The target was a bacterial four-helix bundle protein. Its binding site was largely helical, with aliphatic and aromatic side chains interspersed among glutamates, lysines and arginines.

Target sequence: MFRFEELEIWKLSVSYANEMYKLAGAFPQKEMYALADQLRRAAVSISNNIAEGSGGTNKDFSNFLSMAVKSALETVNILYIAENQDYISKEIRLVHYEKAEEIIRKIRSFRNRLAANE

Starting binder, a 72-residue miniprotein: DKLVKYLRAAIKHLRRAKIDGYKAKKSGKAADQLLDLYAQAIKYFANKIADLITRIANGDEPTEKDAWLLHD

Folding the sequences together gives this model.
């Protein structure tokens, strides 16, 4: 079992990416290669950065975790755009906003522990 | 006190999700994926309401993790 497979932040980020795929599927067809594609790529990038960073030093991992937070913030921005375009409602955005916020909090907490150990 | 405020907000969100989901379904034009997302949101807020009621009954303190209910 690889190190990242045991991490709560990785498990949460994979689950979140699956939710973003479902959400992107509700966007109109004109967005297939635009907003929907951007959302899917940003969501996958969260777990991808966690997995890739876990294979390096704690300093490397901390840098990858910062990139994972940035990718999560990108998904939140896209969710607001989708709401403003009326592709999703506020309530749908709020559900996924909460999930993104939880992931970001946990990544930042994990990264702080890595920094303290360096 | 703060948990009651969060409960009121969660009830408002549930009501809005039900109204929007009903409108989308009644229109006959909403994609199945969008209807499924409304169903998910309704279930999510219903579960949040039940959780908040239990925490109020137990005398639990509010946490920062609930503050998102009050935000956009």
């Amino acid at each position: 079992m690889f190190r990242f497979e045991e991490l709560e932040i990785w498990k949460l980020s994979v689950s979140y990416a699956n939710e973003m795929y479902k959400l992107a599927g509700a966007f109109p067809q004109k967005e297939m290669y635009a907003l929907a594609d951007q959302l899917r790529r940003a969501a996958v990038s969260i777990s991808n950065n966690i997995a890739e960073g876990s294979g390096g030093t704690n300093k490397d991992f901390s840098n990858f975790l910062s990139m994972a937070v940035k990718s999560a913030l990108e998904t939140v921005n896209i969710l607001y755009i989708a709401e403003n375009q009326d592709y999703i409602s506020k309530e749908i955005r709020l559900v996924h906003y909460e999930k993104a916020e939880e992931i970001i909090r946990k990544i930042r907490s994990f990264r702080n522990r890595l920094a303290a150990n360096e | 006190d703060k948990l009651v405020k969060y409960l009121r907000a969660a009830i408002k969100h549930l009501r809005r999700a039900k109204i929007d989901g009903y409108k989308a379904k009644k229109s006959g034009k909403a994609a199945d994926q969008l209807l499924d997302l409304y169903a998910q949101a309704i279930k999510y807020f219903a579960n949040k309401i039940a959780d908040l009621i239990t925490r109020i009954a137990n005398g639990d303190e509010p946490t920062e993790k609930d503050a998102w209910l009050l935000h956009d």

Both the structures and the outcomes reported here were computed, and no affinity was measured.

In the starting model, binder helix 1 placed His13, Arg16 and Ala17 around target Glu91. Helix 2 laid Leu37, Tyr38, Tyr44 and Phe45 across a surface that included target Leu23, Ile92 and Val95, and helix 3 set Trp68 against target Leu94 and Glu98. Each variant was compared with its parent, the best design at that point. Residues below belong to the binder unless identified as the target's.

## Variant 1

Once Ala17 to Thr and Asp72 to His were introduced, binding was expected to decrease, and the parent was kept. Ala17 had rested against target Glu91, while the terminal Asp72 had only grazed target Lys90. The variant could not be placed reliably on the target. A branched threonine may fit poorly in the alanine's space, but the two effects were not separated.

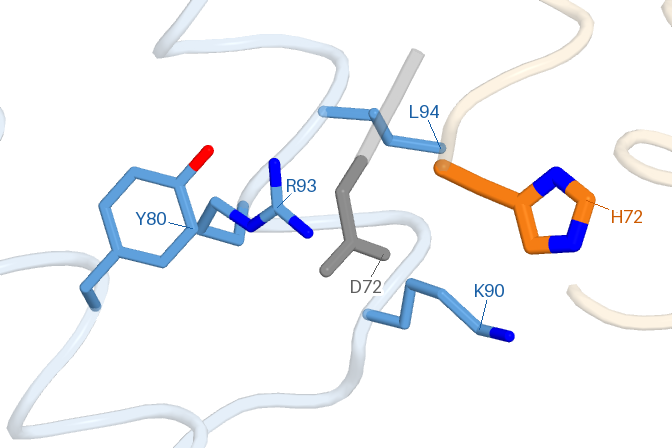
Asp72 to His, with the old side chain in gray, the new one in orange, and target Tyr80, Lys90, Arg93 and Leu94 in blue. In every panel, a dashed line is a polar contact in that particular model; the text follows the consensus of the predictions, so the two can differ.

## Variant 2

Leu34 to Glu with Asp72 to Pro left the predicted interaction about the same, and neither was retained. Leu34, in helix 2, had lightly touched target Ala26, Tyr87 and Ile92, whereas glutamate made no consistent contact. Pro72 brushed target Lys90 and Arg93, and Gln33 lost its packing against target Ala26. Both replaced positions appeared peripheral.

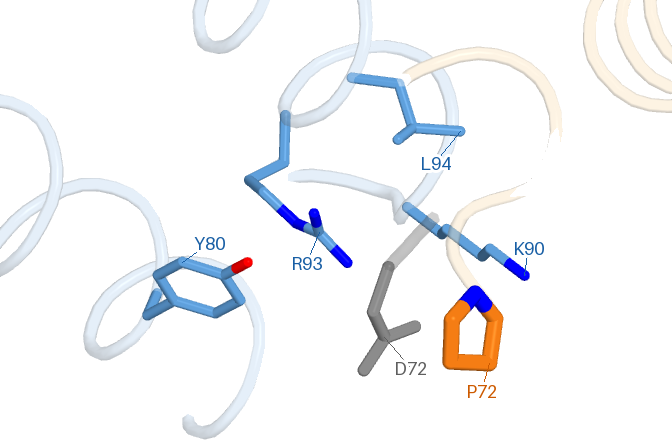
Asp72 to Pro beside target Tyr80, Lys90, Arg93 and Leu94.

## Variant 3

For His13 to Tyr with Tyr44 to Trp, predicted affinity was sharply down, and the pair was discarded. His13 had hydrogen-bonded to target Glu91, and Tyr44 had lain against target Val95 while hydrogen-bonding to target Glu98. No dependable binding arrangement emerged. Either larger ring could have disrupted a polar contact that required precise geometry.

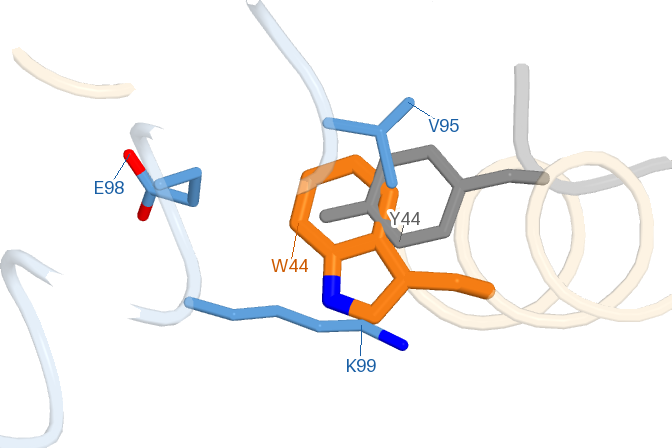
Tyr44 to Trp beside target Val95, Glu98 and Lys99.

## Variant 4

With Ala31 to Ser applied, modelled binding was enhanced, and this variant became the parent. Alanine at this loop position had made no persistent target contact, and serine only skimmed target Ala26. So light a contact did not explain the gain, although the hydroxyl may have influenced the loop's shape.

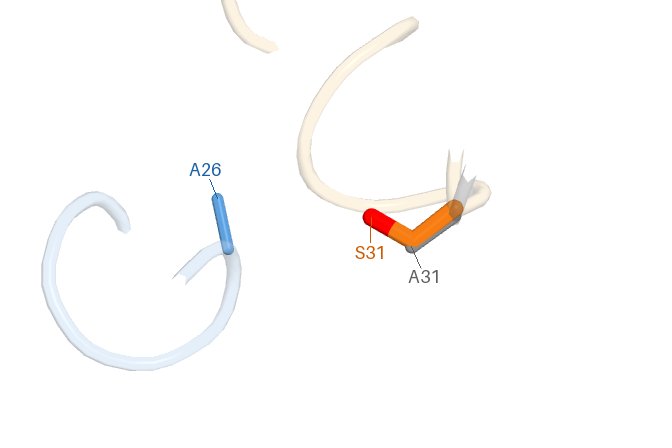
Ala31 to Ser beside target Ala26.

## Variant 5

Once Tyr38 to Leu and Ala41 to Val were combined, binding was expected to fall steeply, so the parent stood. In helix 2, Tyr38 had covered target Ser89 and Ile92, and Ala41 had lain just within reach of target Ile92 and Val95. The variant's position on the target was uncertain. Lost aromatic surface, crowding by valine, or both could have been responsible.

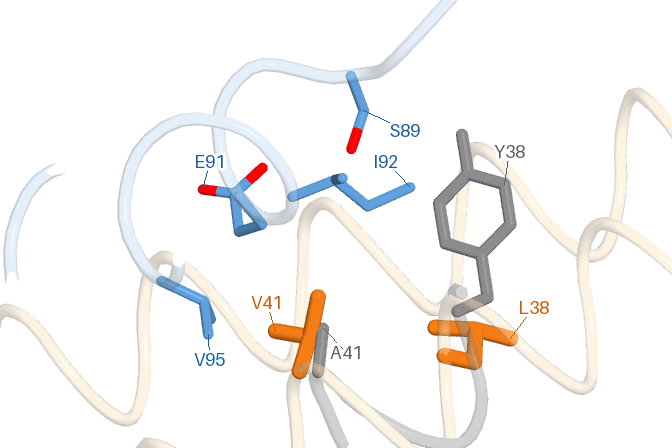
Tyr38 to Leu and Ala41 to Val, laid onto the parent's pose, with target Ser89, Glu91, Ile92 and Val95.

## Variant 6

Phe45 to Tyr with His71 to Leu strengthened the predicted interaction, and both were carried forward. Tyr45 stayed against target Val95 and formed hydrogen bonds to the side chain and backbone of target Glu91. In the terminal loop, His71 had contacted target Tyr97, and leucine extended this nonpolar packing to target Leu94. Asp20 also lost its close like-charge approach to target Glu91. Either replacement could have supplied the gain.

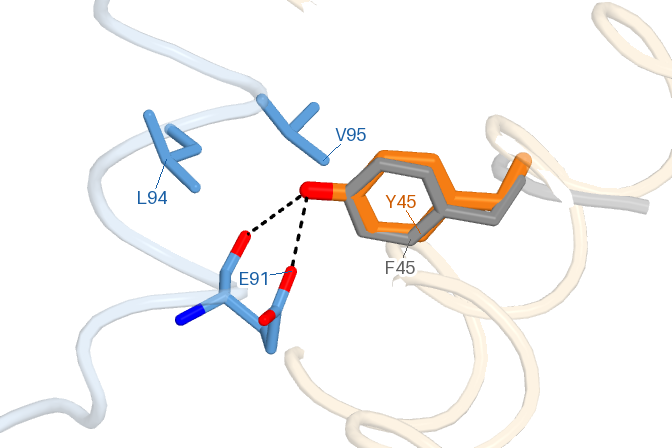
Phe45 to Tyr beside target Glu91, Leu94 and Val95.

## Variant 7

For Asp20 to Thr, predicted affinity was essentially flat, and the parent was kept. Asp20, in helix 1, had only marginal contact with target Ser89 and Glu91, and threonine had none that persisted. Tyr45 gained packing against target Glu91. Removing the negative charge apparently offered little when it already lay at the interface's edge.

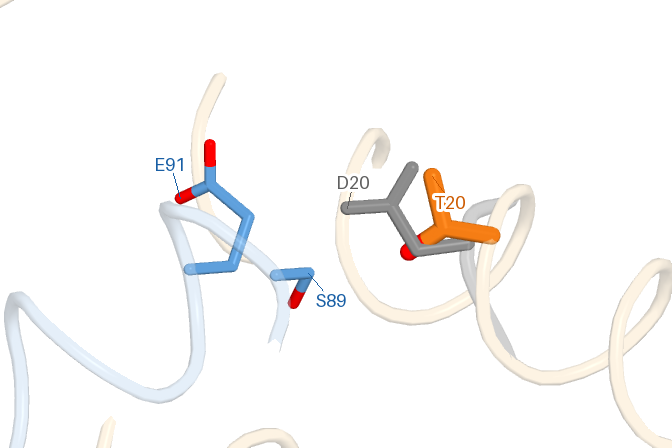
Asp20 to Thr beside target Ser89 and Glu91.

## Variant 8

With Tyr45 to Leu applied, modelled binding was maintained, and the parent was unchanged. Leucine kept the contact with target Val95 but gave up the hydrogen bonds to target Glu91. His13 and Trp68 gained packing against target Leu94 and Tyr97, respectively, while Asp20 again approached target Glu91. This suggested that nonpolar bulk was sufficient at position 45.

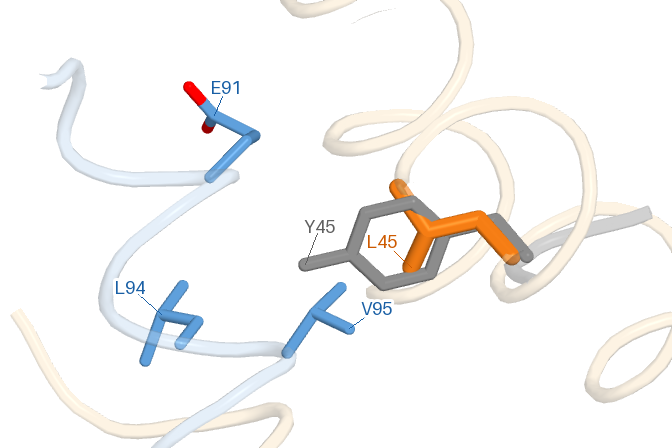
Tyr45 to Leu beside target Glu91, Leu94 and Val95.

## Variant 9

Once Leu37 to Ile was made, binding was expected to stay level, and leucine was retained. Both isomers packed against target Leu23 and Ile92, and isoleucine also reached target Lys22. Gln33 shifted from target Ala26 to target Lys22, hydrogen-bonding to its backbone, and Asp20 met target Ser89. The patch seemed to accept either aliphatic shape, with no net benefit from the added contacts.

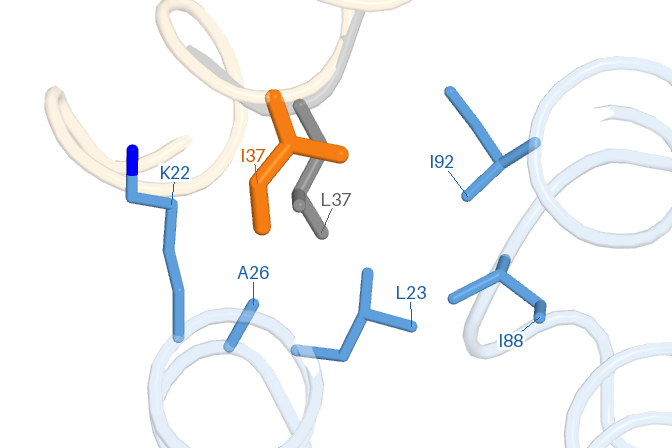
Leu37 to Ile beside target Lys22, Leu23, Ala26 and Ile92.

## Variant 10

Trp68 to Arg greatly weakened the predicted interaction and was dropped. Arginine remained against target Glu98 and formed a salt bridge with target Glu101, but lost tryptophan's contact with target Leu94. Tyr45 also lost its hydrogen bond to the backbone of target Glu91. The ion pair, even with new packing by Leu34 and Tyr44, probably could not compensate for the lost nonpolar surface.

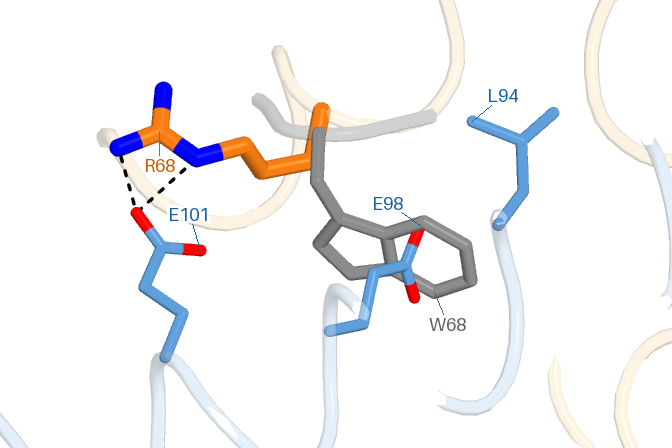
Trp68 to Arg beside target Leu94, Glu98 and Glu101.

## Variant 11

For Tyr45 to Phe with Lys65 to Ser, predicted affinity was up, and the variant became the parent. The restored phenylalanine packed against target Glu91 and Val95 without hydrogen bonds, and His13 and Trp68 gained packing against target Leu94 and Tyr97, respectively. In helix 3, Lys65 had grazed target Arg105, whereas serine lightly touched both target Glu101 and Arg105. Removing a positive charge near that arginine plausibly helped, although this replacement was not tested alone.

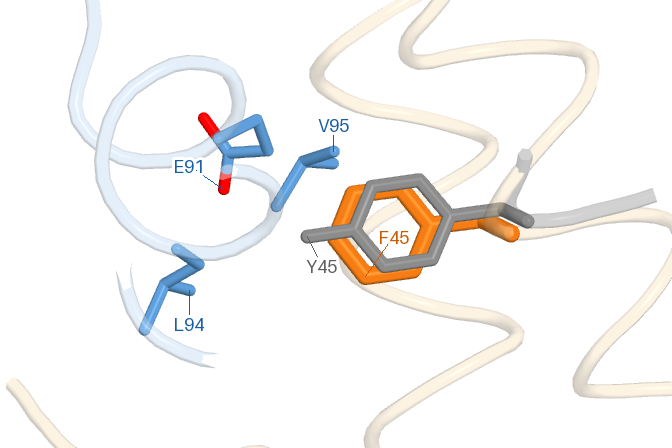
Tyr45 to Phe beside target Glu91, Leu94 and Val95.

## Variant 12

With Arg16 to Lys and Leu37 to Tyr applied, modelled binding was greatly reduced, and neither was kept. Arg16 had formed a salt bridge with target Glu91 despite lying near target Lys90, and Leu37 had fitted against target Leu23 and Ile92. No reliable complex was obtained. Lysine's shorter reach or tyrosine's larger, more polar side chain could each have contributed.

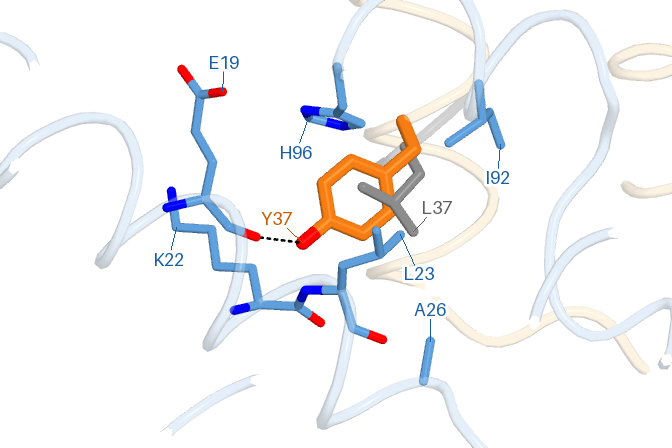
Leu37 to Tyr beside target Glu19, Lys22, Leu23, Ile92 and His96.

## Variant 13

Once His13 to Ser and Asp72 to Thr were introduced, binding was expected to decrease markedly, and the parent stood. Serine scarcely reached target Glu91 and Leu94, losing histidine's hydrogen bond and packing. Thr72 preserved the backbone hydrogen bond that Asp72 made to target Arg93 in this parent. The contacts therefore pointed to position 13 as the likelier cause, without proving it.

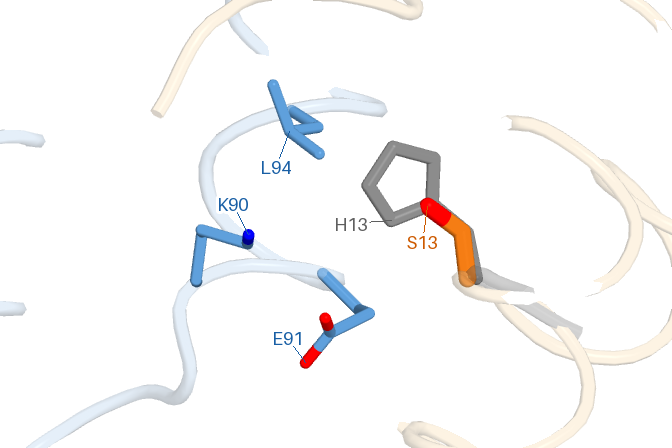
His13 to Ser beside target Lys90, Glu91 and Leu94.

## Variant 14

Ala17 to Thr with Leu37 to Pro severely weakened the predicted interaction, and both were discarded. Threonine made less contact with target Glu91 than alanine had, and proline kept target Leu23 but lost target Ile92. Gln33 and Tyr38 lost packing against target Ala26 and Ser89, respectively. This was consistent with proline distorting helix 2, though threonine may have shared responsibility.

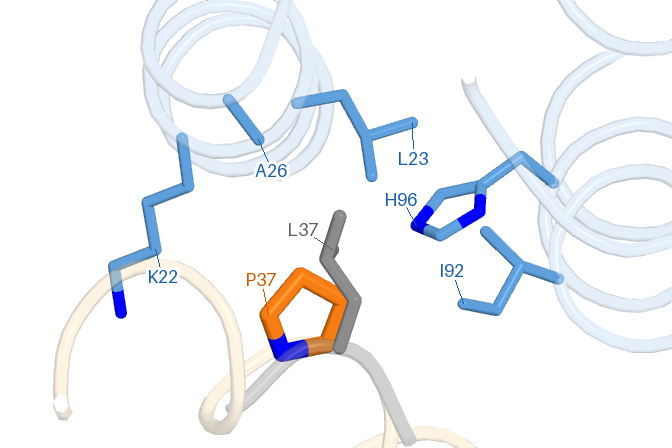
Leu37 to Pro beside target Lys22, Leu23, Ala26 and Ile92.

## Variant 15

For Ala17 to Phe, predicted affinity was far lower, and alanine was retained. Its methyl group had sat directly against target Glu91, and the phenylalanine variant could not be positioned with confidence. The helices probably approached too closely here to admit a ring, in keeping with the losses in both variants containing Thr17.

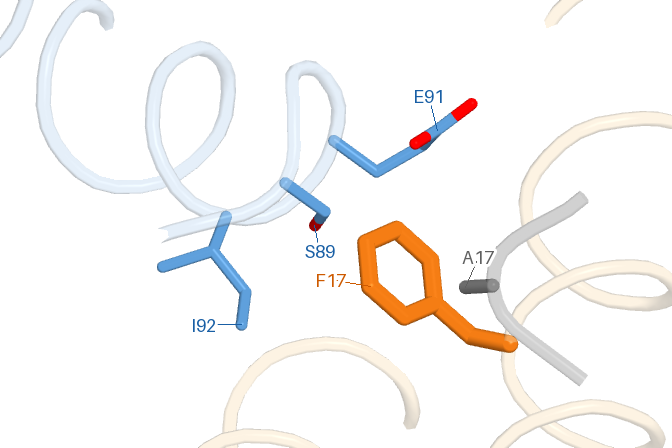
Ala17 to Phe beside target Ser89, Glu91 and Ile92.

## Variant 16

With His13 to Arg applied, modelled binding was much reduced, and the parent was kept. Arginine still lay against target Glu91 and Leu94, and exchanged histidine's hydrogen bond for a salt bridge to that glutamate. These contacts did not account for the loss. The compact imidazole may have suited the site better than a long, flexible cation.

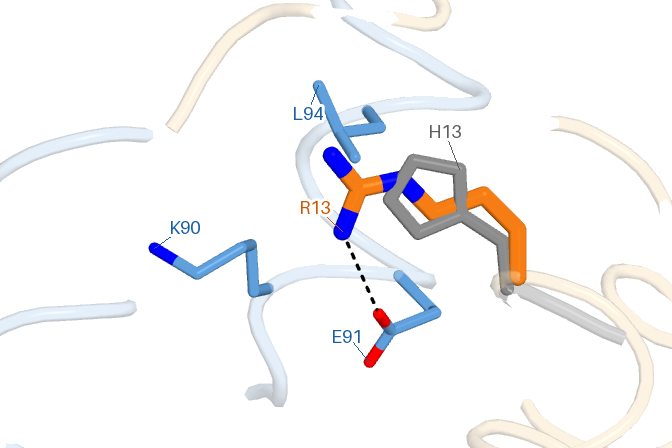
His13 to Arg beside target Lys90, Glu91 and Leu94.

## Variant 17

Once Trp68 to Ile was made, binding was expected to increase, and the replacement was carried forward. Isoleucine retained contact with target Tyr97 and Glu98, released target Leu94 and reached target Glu101. Phe45 shifted from target Val95 to target Leu94, and Tyr44 from target Lys99 to target Glu98. A smaller side chain that remained nonpolar may have let these neighbours settle more favorably.

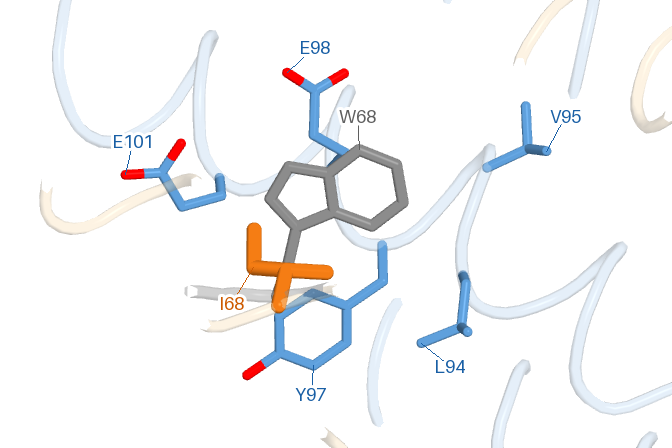
Trp68 to Ile beside target Leu94, Tyr97, Glu98 and Glu101.

## Variant 18

Phe45 to Lys greatly weakened the predicted interaction and was not adopted. The ring had rested against target Glu91 and Leu94, and lysine yielded no trustworthy placement. Despite the nearby glutamate, burying a charge was probably costly at a position that had accepted phenylalanine, tyrosine and leucine.

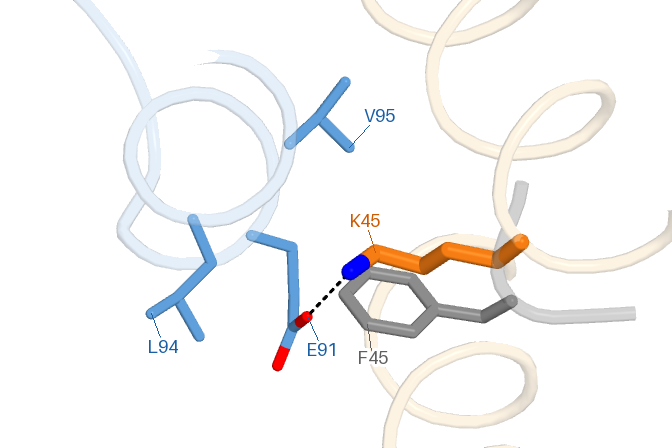
Phe45 to Lys beside target Glu91, Leu94 and Val95.

## Final design and target preferences

Variant 17 was the best design overall, with a confidently modelled interface and far better predicted binding than the start. It carried Ala31 to Ser, Lys65 to Ser, Trp68 to Ile and His71 to Leu, with position 45 returned to phenylalanine.

Final sequence: DKLVKYLRAAIKHLRRAKIDGYKAKKSGKASDQLLDLYAQAIKYFANKIADLITRIANGDEPTESDAILLLD

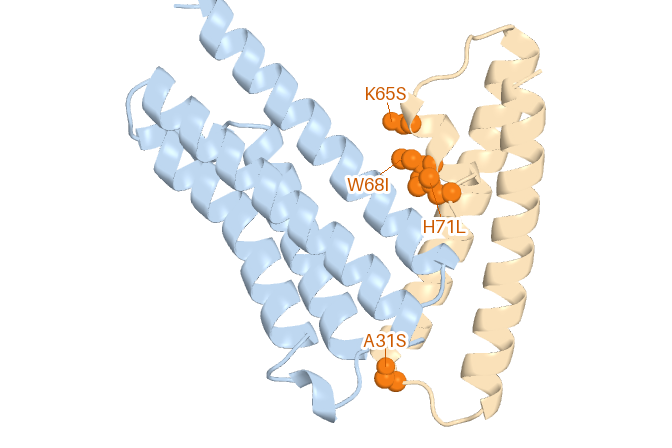
The final complex, with the target in pale blue, the binder in pale orange, and side chains that differ from the start as orange spheres.

Around target Glu91, the predictions favored a hydrogen-bonding histidine at binder position 13 and a small alanine at 17, with Arg16 alongside. In helix 2, they favored leucine or isoleucine at 37 against target Leu23 and Ile92, and a bulky, uncharged residue at 45. Tyr38 and Tyr44 completed this face, although neither was varied alone.

Toward the binder's C terminus, the preferred design placed the aliphatic Ile68 and Leu71 around target Tyr97. Ser65 hydrogen-bonded to target Glu101 in the final model, and Asp72 made a backbone hydrogen bond to target Arg93. Serine was also favored at loop position 31, for unclear reasons.

The predictions argued against bulk at 17 and against arginine at 13 or 68 and lysine at 45, even though target glutamates lay within reach. Paired replacements also cast doubt on serine at 13, tyrosine or proline at 37, and the combination of Leu38 and Val41. Overall, the models favored close steric fit and nonpolar packing over additional salt bridges.